# Designing a nanobody against YozA

The target was YozA from Chloroflexota, possibly a single domain of the protein: MMVKEEVNPNLSFEDAERMATTFKGLADPTRLKILAVLLQGDACVSELAERVQISQSAVSHQLRLLRHLRFVSARREGQQIIYHIDDEHIEDLFMQAYAHGKHMESVAEER

The starting binder was this nanobody (VHH), numbered sequentially along its chain: EVQLVESGGGLVQAGGSLRLSCVASGISIKNSVLAWYRQPPGNERDWVATIGDGDIDYADSVKGRFTVSRDNAKNTLYLQMNSLEPEDTATYYCWDDLAKIWGQGTLVTVSS

In silico complex, binder last:
Amino acid sequence: MMVKEEVNPNLSFEDAERMATTFKGLADPTRLKILAVLLQGDACVSELAERVQISQSAVSHQLRLLRHLRFVSARREGQQIIYHIDDEHIEDLFMQAYAHGKHMESVAEER
Amino acid sequence: EVQLVESGGGLVQAGGSLRLSCVASGISIKNSVLAWYRQPPGNERDWVATIGDGDIDYADSVKGRFTVSRDNAKNTLYLQMNSLEPEDTATYYCWDDLAKIWGQGTLVTVSS
């Protein structure tokens, strides 16, 4: 049984703008590939660069942006900085977008 | 038309100061994550600073010398550069993350 949260039927412009910011922040294929890796476990810049197949500077660029958007957090472990997703809502949005994409792929293949 | 236009670059002696501006048009910088990058001659583009919603990060090489700020009413991102060194010579670019666009760059030359 799903827990239903109340949504104001007259969504305010401020709330809509905040929601739009969240979706714009996620709308990047490279960023989504980084998030996919982080969903499976915490990682440092070098691990992310290897798995996503981009430079460490490009990964660092994305992680700084994701941290400022508050989608990921960092912690220090010795001399390394380890990143993780610390917002369950961002994880849920990713998973729903992924599931939706797989559904649309299945519909197209049935034609 | 959506664009970012940097200005304020030029030739300055070591120890001097410059203030760069990045004016956005066609989009609002409000709520966006903004950054400064620089590309030294013959080298790769390097990160300088990032400013989000209240959070600011700087590259170690510029901490204490550079200050990033934003003025949402003027739709402008700033970079105040103090105690400039020849190693700061580069083309400086601004980036708007939500719009996914770069500016054209402004050249800063620091002579010894």
């Amino acid at each position: 049984m799903m827990v239903k949260e109340e949504v104001n039927p007259n969504l305010s412009f401020e709330d809509a703008e905040r929601m739009a910011t969240t979706f714009k922040g996620l709308a990047d294929p490279t960023r989504l590939k980084i998030l996919a890796v982080l969903l499976q476990g915490d990682a440092c810049v070098s691990e992310l660069a290897e798995r996503v197949q981009i430079s460490q500077s490009a990964v660092s660029h994305q992680l700084r942006l994701l941290r400022h958007l508050r989608f990921v957090s960092a912690r220090r472990e010795g001399q390394q900085i380890i990143y993780h997703i610390d917002d369950e809502h961002i994880e849920d949005l990713f998973m729903q977008a992924y599931a939706h994409g797989k559904h649309m792929e299945s519909v197209a293949e049935e034609r | 038309e959506v664009q970012l236009v940097e200005s304020g670059g030029g030739l300055v002696q070591a120890g001097g100061s410059l203030r760069l501006s990045c004016v956005a048009s066609g989009i609002s910088i409000k709520n966006s994550v903004l950054a400064w990058y620089r590309q030294p001659p013959g080298n790769e583009r390097d990160w300088v600073a990032t400013i989000g919603d209240g959070d600011i990060d700087y590259a170690d090489s510029v901490k204490g010398r550079f200050t990033v700020s934003r003025d949402n009413a003027k739709n402008t991102l700033y970079l105040q550069m103090n105690s400039l060194e020849p190693e700061d010579t580069a083309t400086y670019y601004c980036w708007d993350d939500l719009a996914k666009i770069w500016g054209q760059g402004t050249l800063v030359t620091v002579s010894s």

All structures and binding outcomes described here were computed, not measured.

## Trial 1: D97F

Relative to the starting binder, D97F in CDR3 strengthened the predicted association with the target. The aspartate had formed a salt bridge with target R31 and packed against target L65. Phenylalanine gave up the bridge but lay against both H61 and L65, suggesting that this helical surface suited an aromatic ring better than a charge.

Nearby, binder L98 reached target L65, and binder K100 gained a salt bridge with target D28 and a hydrogen bond to the backbone of A27. Binder D55 lost a backbone hydrogen bond with target H68. This variant became the baseline.

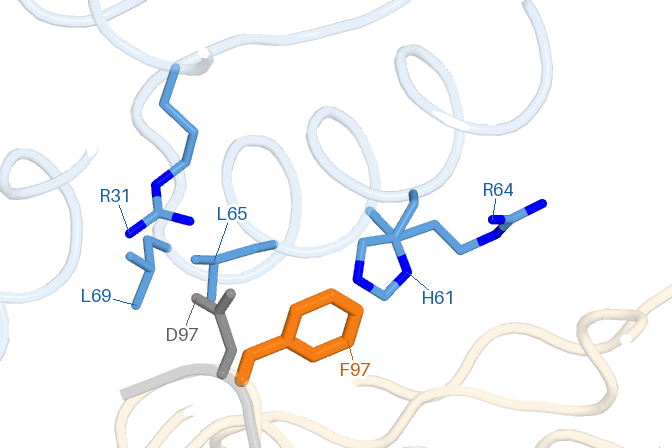
D97F beside target R31, H61 and L65, with the old side chain in gray, the new one in orange and target residues in blue. In every panel, a dashed line is a polar contact in that particular model; the text follows the consensus of the predictions, so the two can differ.

## Trial 2: D57Y

Introduced into the binder's CDR2, D57Y gave a severely compromised predicted affinity. The aspartate had made a salt bridge with target R67 and a hydrogen bond to H68, whereas the variant could not be placed reliably on the target. Tyrosine removed the negative charge and added bulk, either of which might have disrupted this polar site. The baseline was kept.

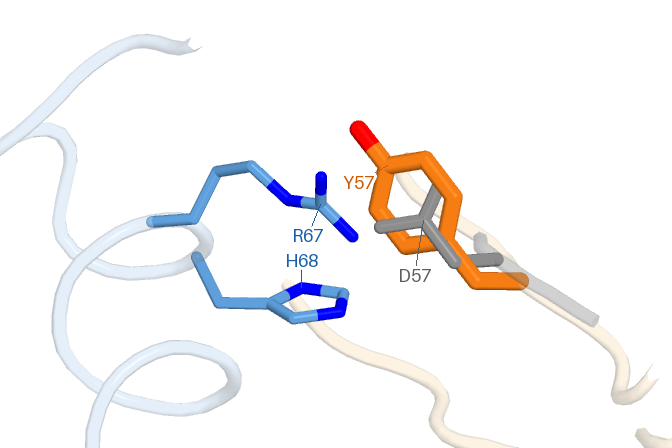
D57Y with target R67 and H68.

## Trial 3: V33I + F97K

The pair modeled here was V33I + F97K, and it appeared to impair binding greatly. In the baseline, V33 in CDR1 rested on target L65, H68 and L69, with binder F97 against H61 and L65. No dependable binding arrangement emerged for the variant. Lysine plausibly put a charge on a surface that preferred a ring, though the larger isoleucine could also have crowded the helix. Neither replacement was retained.

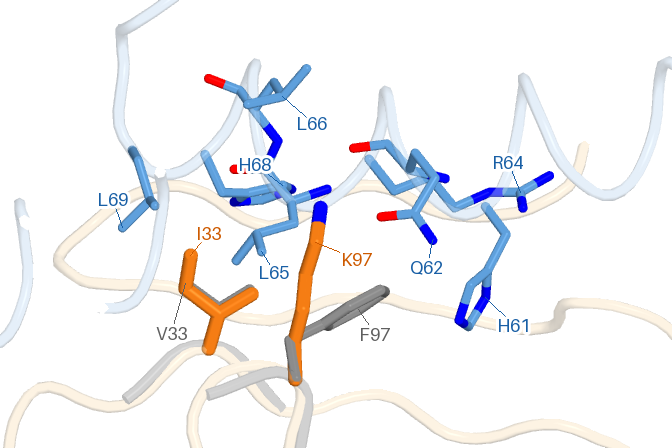
V33I + F97K laid onto the baseline's pose, near target H61, L65, H68 and L69.

## Trial 4: N31S + F97L

The N31S + F97L variant's predicted affinity was much lower than the baseline's. In CDR1, N31 had only grazed target E17 and T21, and serine made a backbone hydrogen bond with T21. Binder D53 gained another with target R70. However, leucine at 97 kept only the L65 contact, and binder K100 lost its hydrogen bond to target A27. The new bonds may not have compensated for the missing ring against target H61, although the replacements were not separated. Both were dropped.

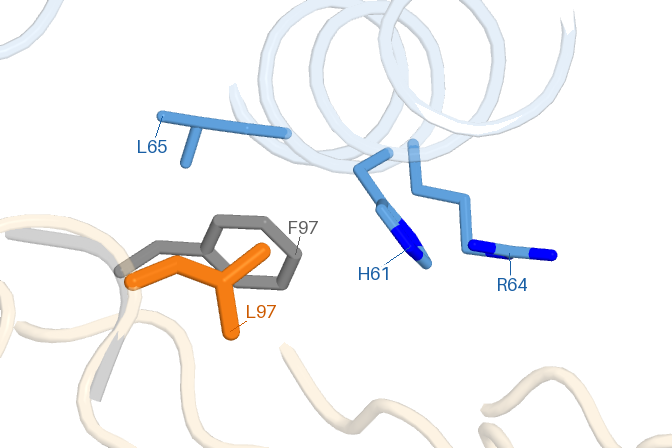
F97L with target H61, R64 and L65.

## Trial 5: N31R + G52D + D57N + F97L

The binder with N31R + G52D + D57N + F97L was expected to bind far less avidly than the baseline. Its position on the target was uncertain, so no new contacts could be assigned. Binder N31 and G52 had been marginal, G52 lying just at target H68. The other replacements removed the charge that paired with target R67 and the ring that covered H61 and L65. Either loss was a plausible cause, and the baseline stood.

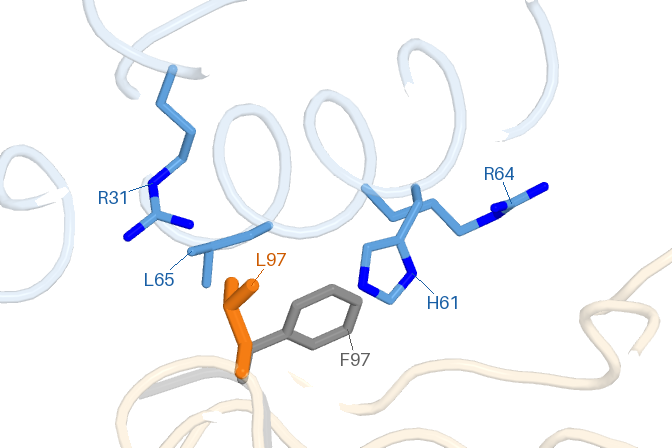
F97L laid onto the baseline's pose, beside target R31, H61, R64 and L65.

## Trial 6: V33Q + D55Y

Relative to the baseline, V33Q + D55Y greatly weakened the predicted association, leaving no credible model of the complex. Glutamine put a longer, polar side chain where valine had met target L65, H68 and L69, probably a poor match for the leucines. In CDR2, D55 had only brushed target H68 and R70, but tyrosine's added bulk could also have contributed. The pair was discarded.

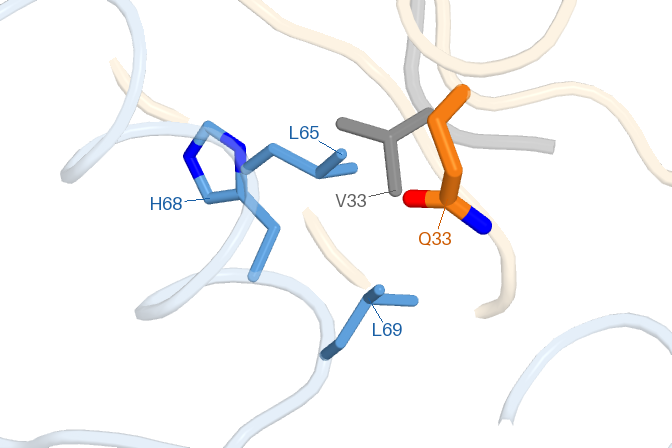
V33Q with target L65, H68 and L69.

## Trial 7: I56L + L98T

Introducing I56L + L98T sharply compromised the predicted affinity, and the binding geometry was left unresolved. In CDR2, I56 had scarcely reached target H68, while L98 in CDR3 had packed against target T21, K24 and L65. The shorter, more polar threonine seemed the likelier problem because it would cover less of that surface, but it was not tested alone. The baseline was unchanged.

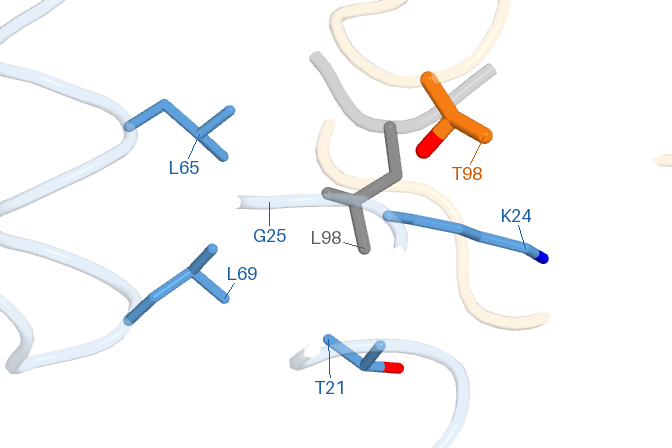
L98T among target T21, K24, G25 and L65.

## Trial 8: N31A + V33I + T50F + L98R

When modeled, N31A + V33I + T50F + L98R appeared to impair binding severely. No trustworthy complex was obtained. Besides trimming the peripheral binder N31, the set enlarged V33 and the CDR2 residue T50, both already against target H68. It also put arginine where leucine had met target K24. Crowding and charge repulsion were both possible explanations, and none of the replacements was kept.

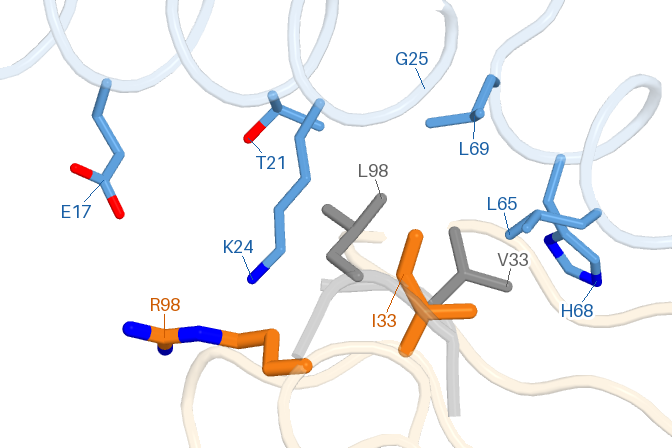
V33I + L98R near target T21, K24, L65, H68 and L69.

## Trial 9: N31T + D57E + F97D + L98F

The N31T + D57E + F97D + L98F variant seemed, by prediction, to have far lower affinity than the baseline. It settled into no clear binding mode. Restoring aspartate at 97 undid the improvement of trial 1, while glutamate lengthened the side chain facing target R67 and H68, and phenylalanine reshaped the one facing T21, K24 and L65. The effects of these and of the peripheral N31T could not be disentangled, and the set was rejected.

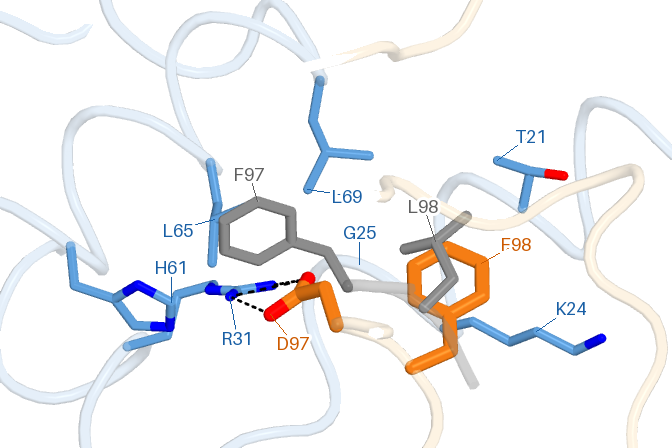
F97D + L98F with target T21, K24, R31, H61 and L65.

## Trial 10: F97W

The binder with F97W was expected to bind much less avidly than the baseline. Phenylalanine had fitted against target H61 and L65, but the tryptophan variant could not be docked with confidence. As a lone replacement, it showed that aromatic character was not sufficient here. The double ring was probably too large or the wrong shape for the site, and F97 stayed.

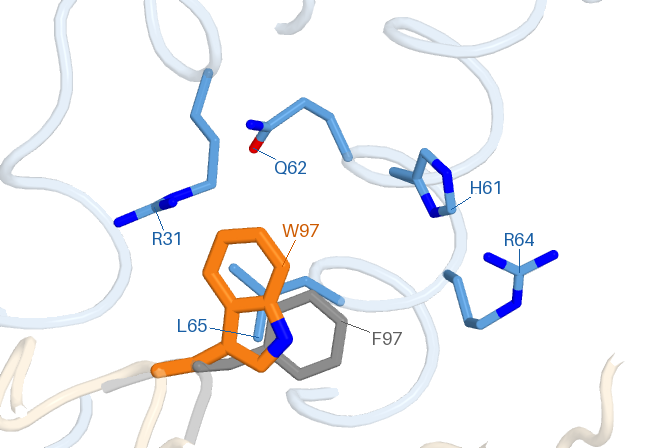
F97W beside target H61, Q62, R64 and L65.

## Trial 11: I51Y + L98W

Relative to the baseline, I51Y + L98W strengthened the predicted association. Tyrosine in CDR2, like the isoleucine before it, hardly touched target H68. Tryptophan at 98 kept leucine's contacts with target K24 and L65 and exchanged T21 for G25. Glycine has no side chain, so it can leave room on a helix for a broad ring to lie close.

Binder D53 now packed on target T21 and L69, while binder V33 lost H68 and L69, and binder D57 lost its salt bridge with R67. The contacts pointed to tryptophan as the main contributor, though an indirect effect of tyrosine remained possible. Both entered the new baseline.

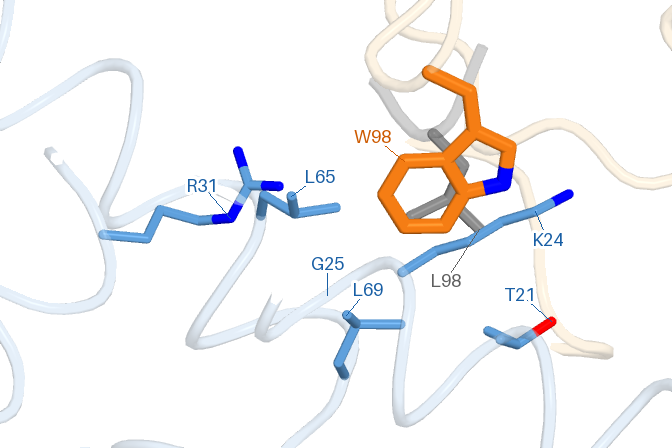
L98W with target T21, K24, G25 and L65.

## Trial 12: T50Y + Y51L

Placed together in CDR2, T50Y + Y51L left the predicted affinity badly compromised, with no reliable orientation on the target. Threonine had packed against target H68, whereas binder Y51 had little direct contact. As in trial 8, an aromatic ring at 50 may have needed more room than was available, though losing Y51 could have altered the loop. The baseline was kept.

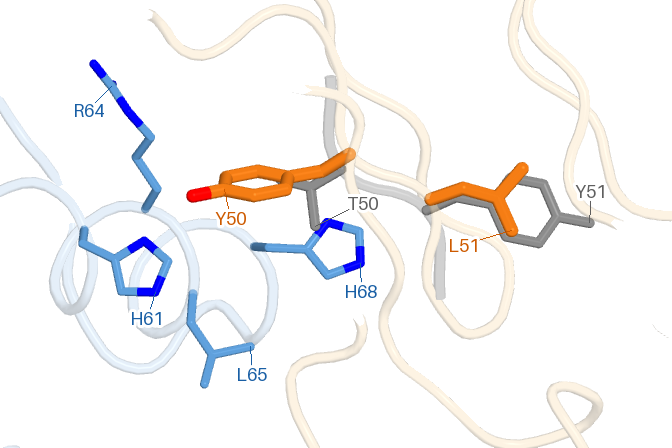
T50Y + Y51L near target H61, R64, L65 and H68.

## Trial 13: T50G + F97T

The combination modeled next, T50G + F97T, appeared to impair binding strongly. The complex was too uncertain for its contacts to be read. Glycine removed the side chain that had rested on target H68, and threonine replaced the ring across H61 and L65. Together they probably left too little packing along this helix, and neither was carried forward.

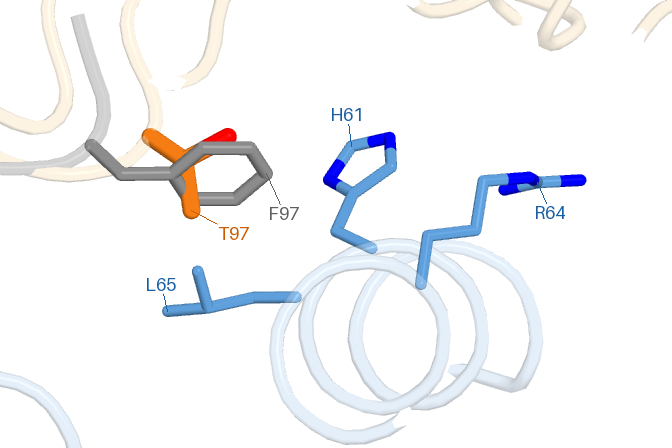
F97T with target H61, R64 and L65.

## Trial 14: F97Y + K100E

The F97Y + K100E variant's computed affinity was lower than the baseline's. Tyrosine preserved the packing on target H61 and L65 and added a hydrogen bond to the H61 backbone. At 100 in CDR3, glutamate turned a salt bridge with target D28 into a close approach of negative charges. That repulsion was the more evident explanation, although a cost from tyrosine was not excluded. Both were set aside.

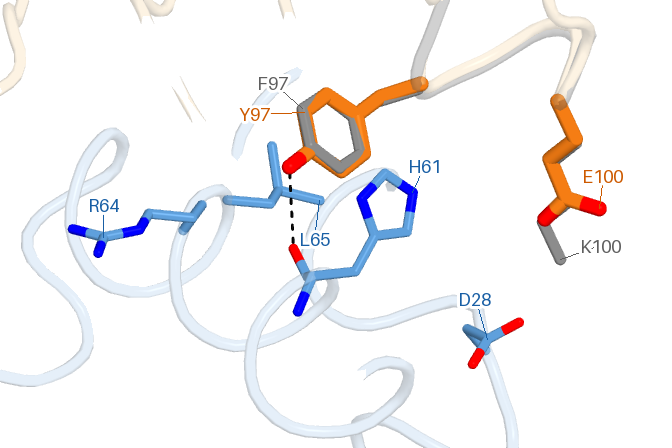
F97Y + K100E with target D28, H61 and L65.

## Trial 15: S28T + K30R + N31T + I56V

The binder with S28T + K30R + N31T + I56V was expected to bind more avidly than the baseline. In CDR1, K30 had made no lasting target contact, but arginine formed a salt bridge with target E17. Binder N31, which by then hydrogen-bonded to E17, gave way to a threonine that only skimmed it. Binder position 28 stayed clear of the target, and 56 remained marginal at target H68.

Exchanging a neutral hydrogen bond for a charge pair may have driven the gain, but no variant isolated it. The whole set passed into the baseline.

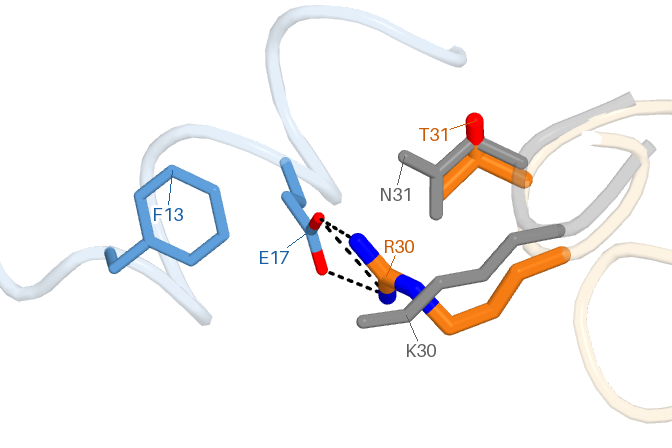
K30R + N31T with target F13 and E17.

## Trial 16: V33P

Relative to the baseline, V33P weakened the predicted association. Proline packed on target L65 as valine had, and binder W98 gained contact with target T21, but binder D53 lost its packing on T21 and L69. Proline restricts the backbone and lacks an amide hydrogen, so it may have shifted the neighboring loops. V33 was retained.

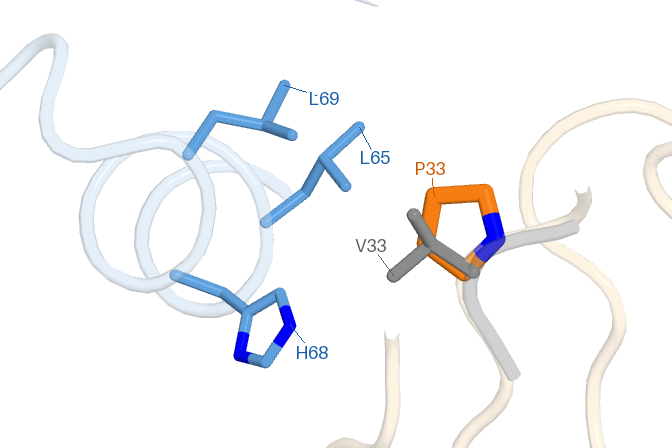
V33P with target L65, H68 and L69.

## Trial 17: D57E + F97Y + W98F + K100R

Introducing D57E + F97Y + W98F + K100R gave a greatly compromised predicted affinity. Glutamate at 57 kept the hydrogen bond to target H68, packed against it and restored the R67 salt bridge. Arginine at 100 kept the bridge with target D28 and bonded to the A27 backbone, but approached the like-charged target R31.

Tyrosine at 97 lost target H61, which it had held in trial 14, and phenylalanine at 98 gave up G25 and L65 for T21. Poorer CDR3 packing and the repulsion apparently outweighed the added polar contacts. The baseline stood.

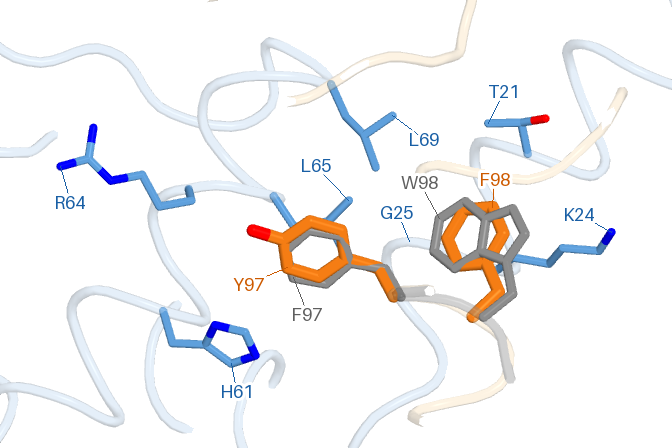
F97Y + W98F among target T21, K24, G25, H61 and L65.

## Trial 18: Y51R + D53E

Modeled together in CDR2, Y51R + D53E appeared to impair binding markedly. Arginine, like tyrosine, stayed at the fringe of target H68. The longer glutamate lost aspartate's packing on target T21 and L69 and brought its negative charge near E17. This offered a likely explanation, though Y51R might have contributed indirectly. Neither was adopted.

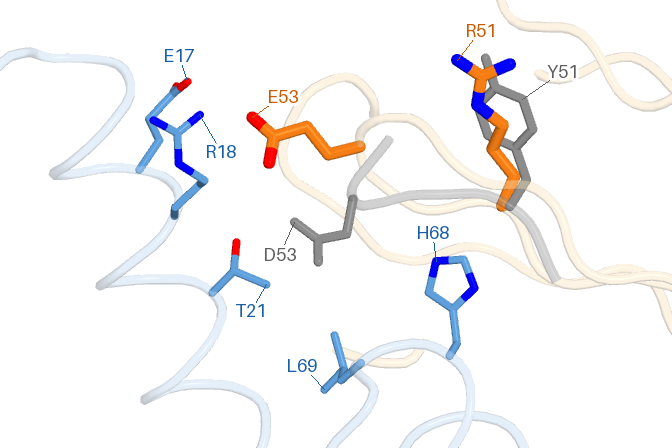
Y51R + D53E near target E17, T21, H68 and L69.

## The resulting design

The best design came from trial 15 and was predicted to bind far better than the start. It carried S28T, K30R, N31T, I51Y, I56V, D97F and L98W, and its interface was modeled with confidence.

Its sequence was: EVQLVESGGGLVQAGGSLRLSCVASGITIRTSVLAWYRQPPGNERDWVATYGDGDVDYADSVKGRFTVSRDNAKNTLYLQMNSLEPEDTATYYCWDFWAKIWGQGTLVTVSS

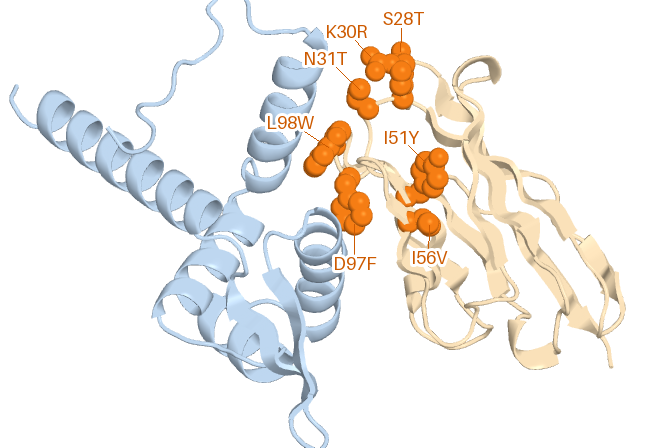
The final complex, with the target in pale blue, the binder in pale orange and side chains that differ from the start as orange spheres.

## What the predictions favored against YozA

The predictions favored close packing on the target's helices. Binder F97 covered target H61 and L65, and binder W98 covered K24, G25 and L65. Phenylalanine at 97 had the most direct support, beating both aspartate and tryptophan in single replacements. Around these rings, binder W95 and framework residues Y37 and W102 met target H61, and framework W47 met R64. These supporting residues were never varied.

Compact side chains were favored alongside: binder V33 against target L65, T50 against H68, and D53 against T21 and L69. Binder G52, through its backbone, and D57 hydrogen-bonded to target H68. At the edges, the favored design matched charges, pairing binder R30 with target E17, K100 with D28, and D55 with R70.

The predictions argued against tryptophan at binder position 97, tyrosine at 57 and proline at 33. With less certainty, since the replacements came in groups, they also disfavored nonaromatic residues at 97, small or charged ones at 98, large rings at 50, and acidic side chains reaching toward target E17 or D28. Variants that gained polar contacts but gave up CDR3 packing were predicted to bind less well.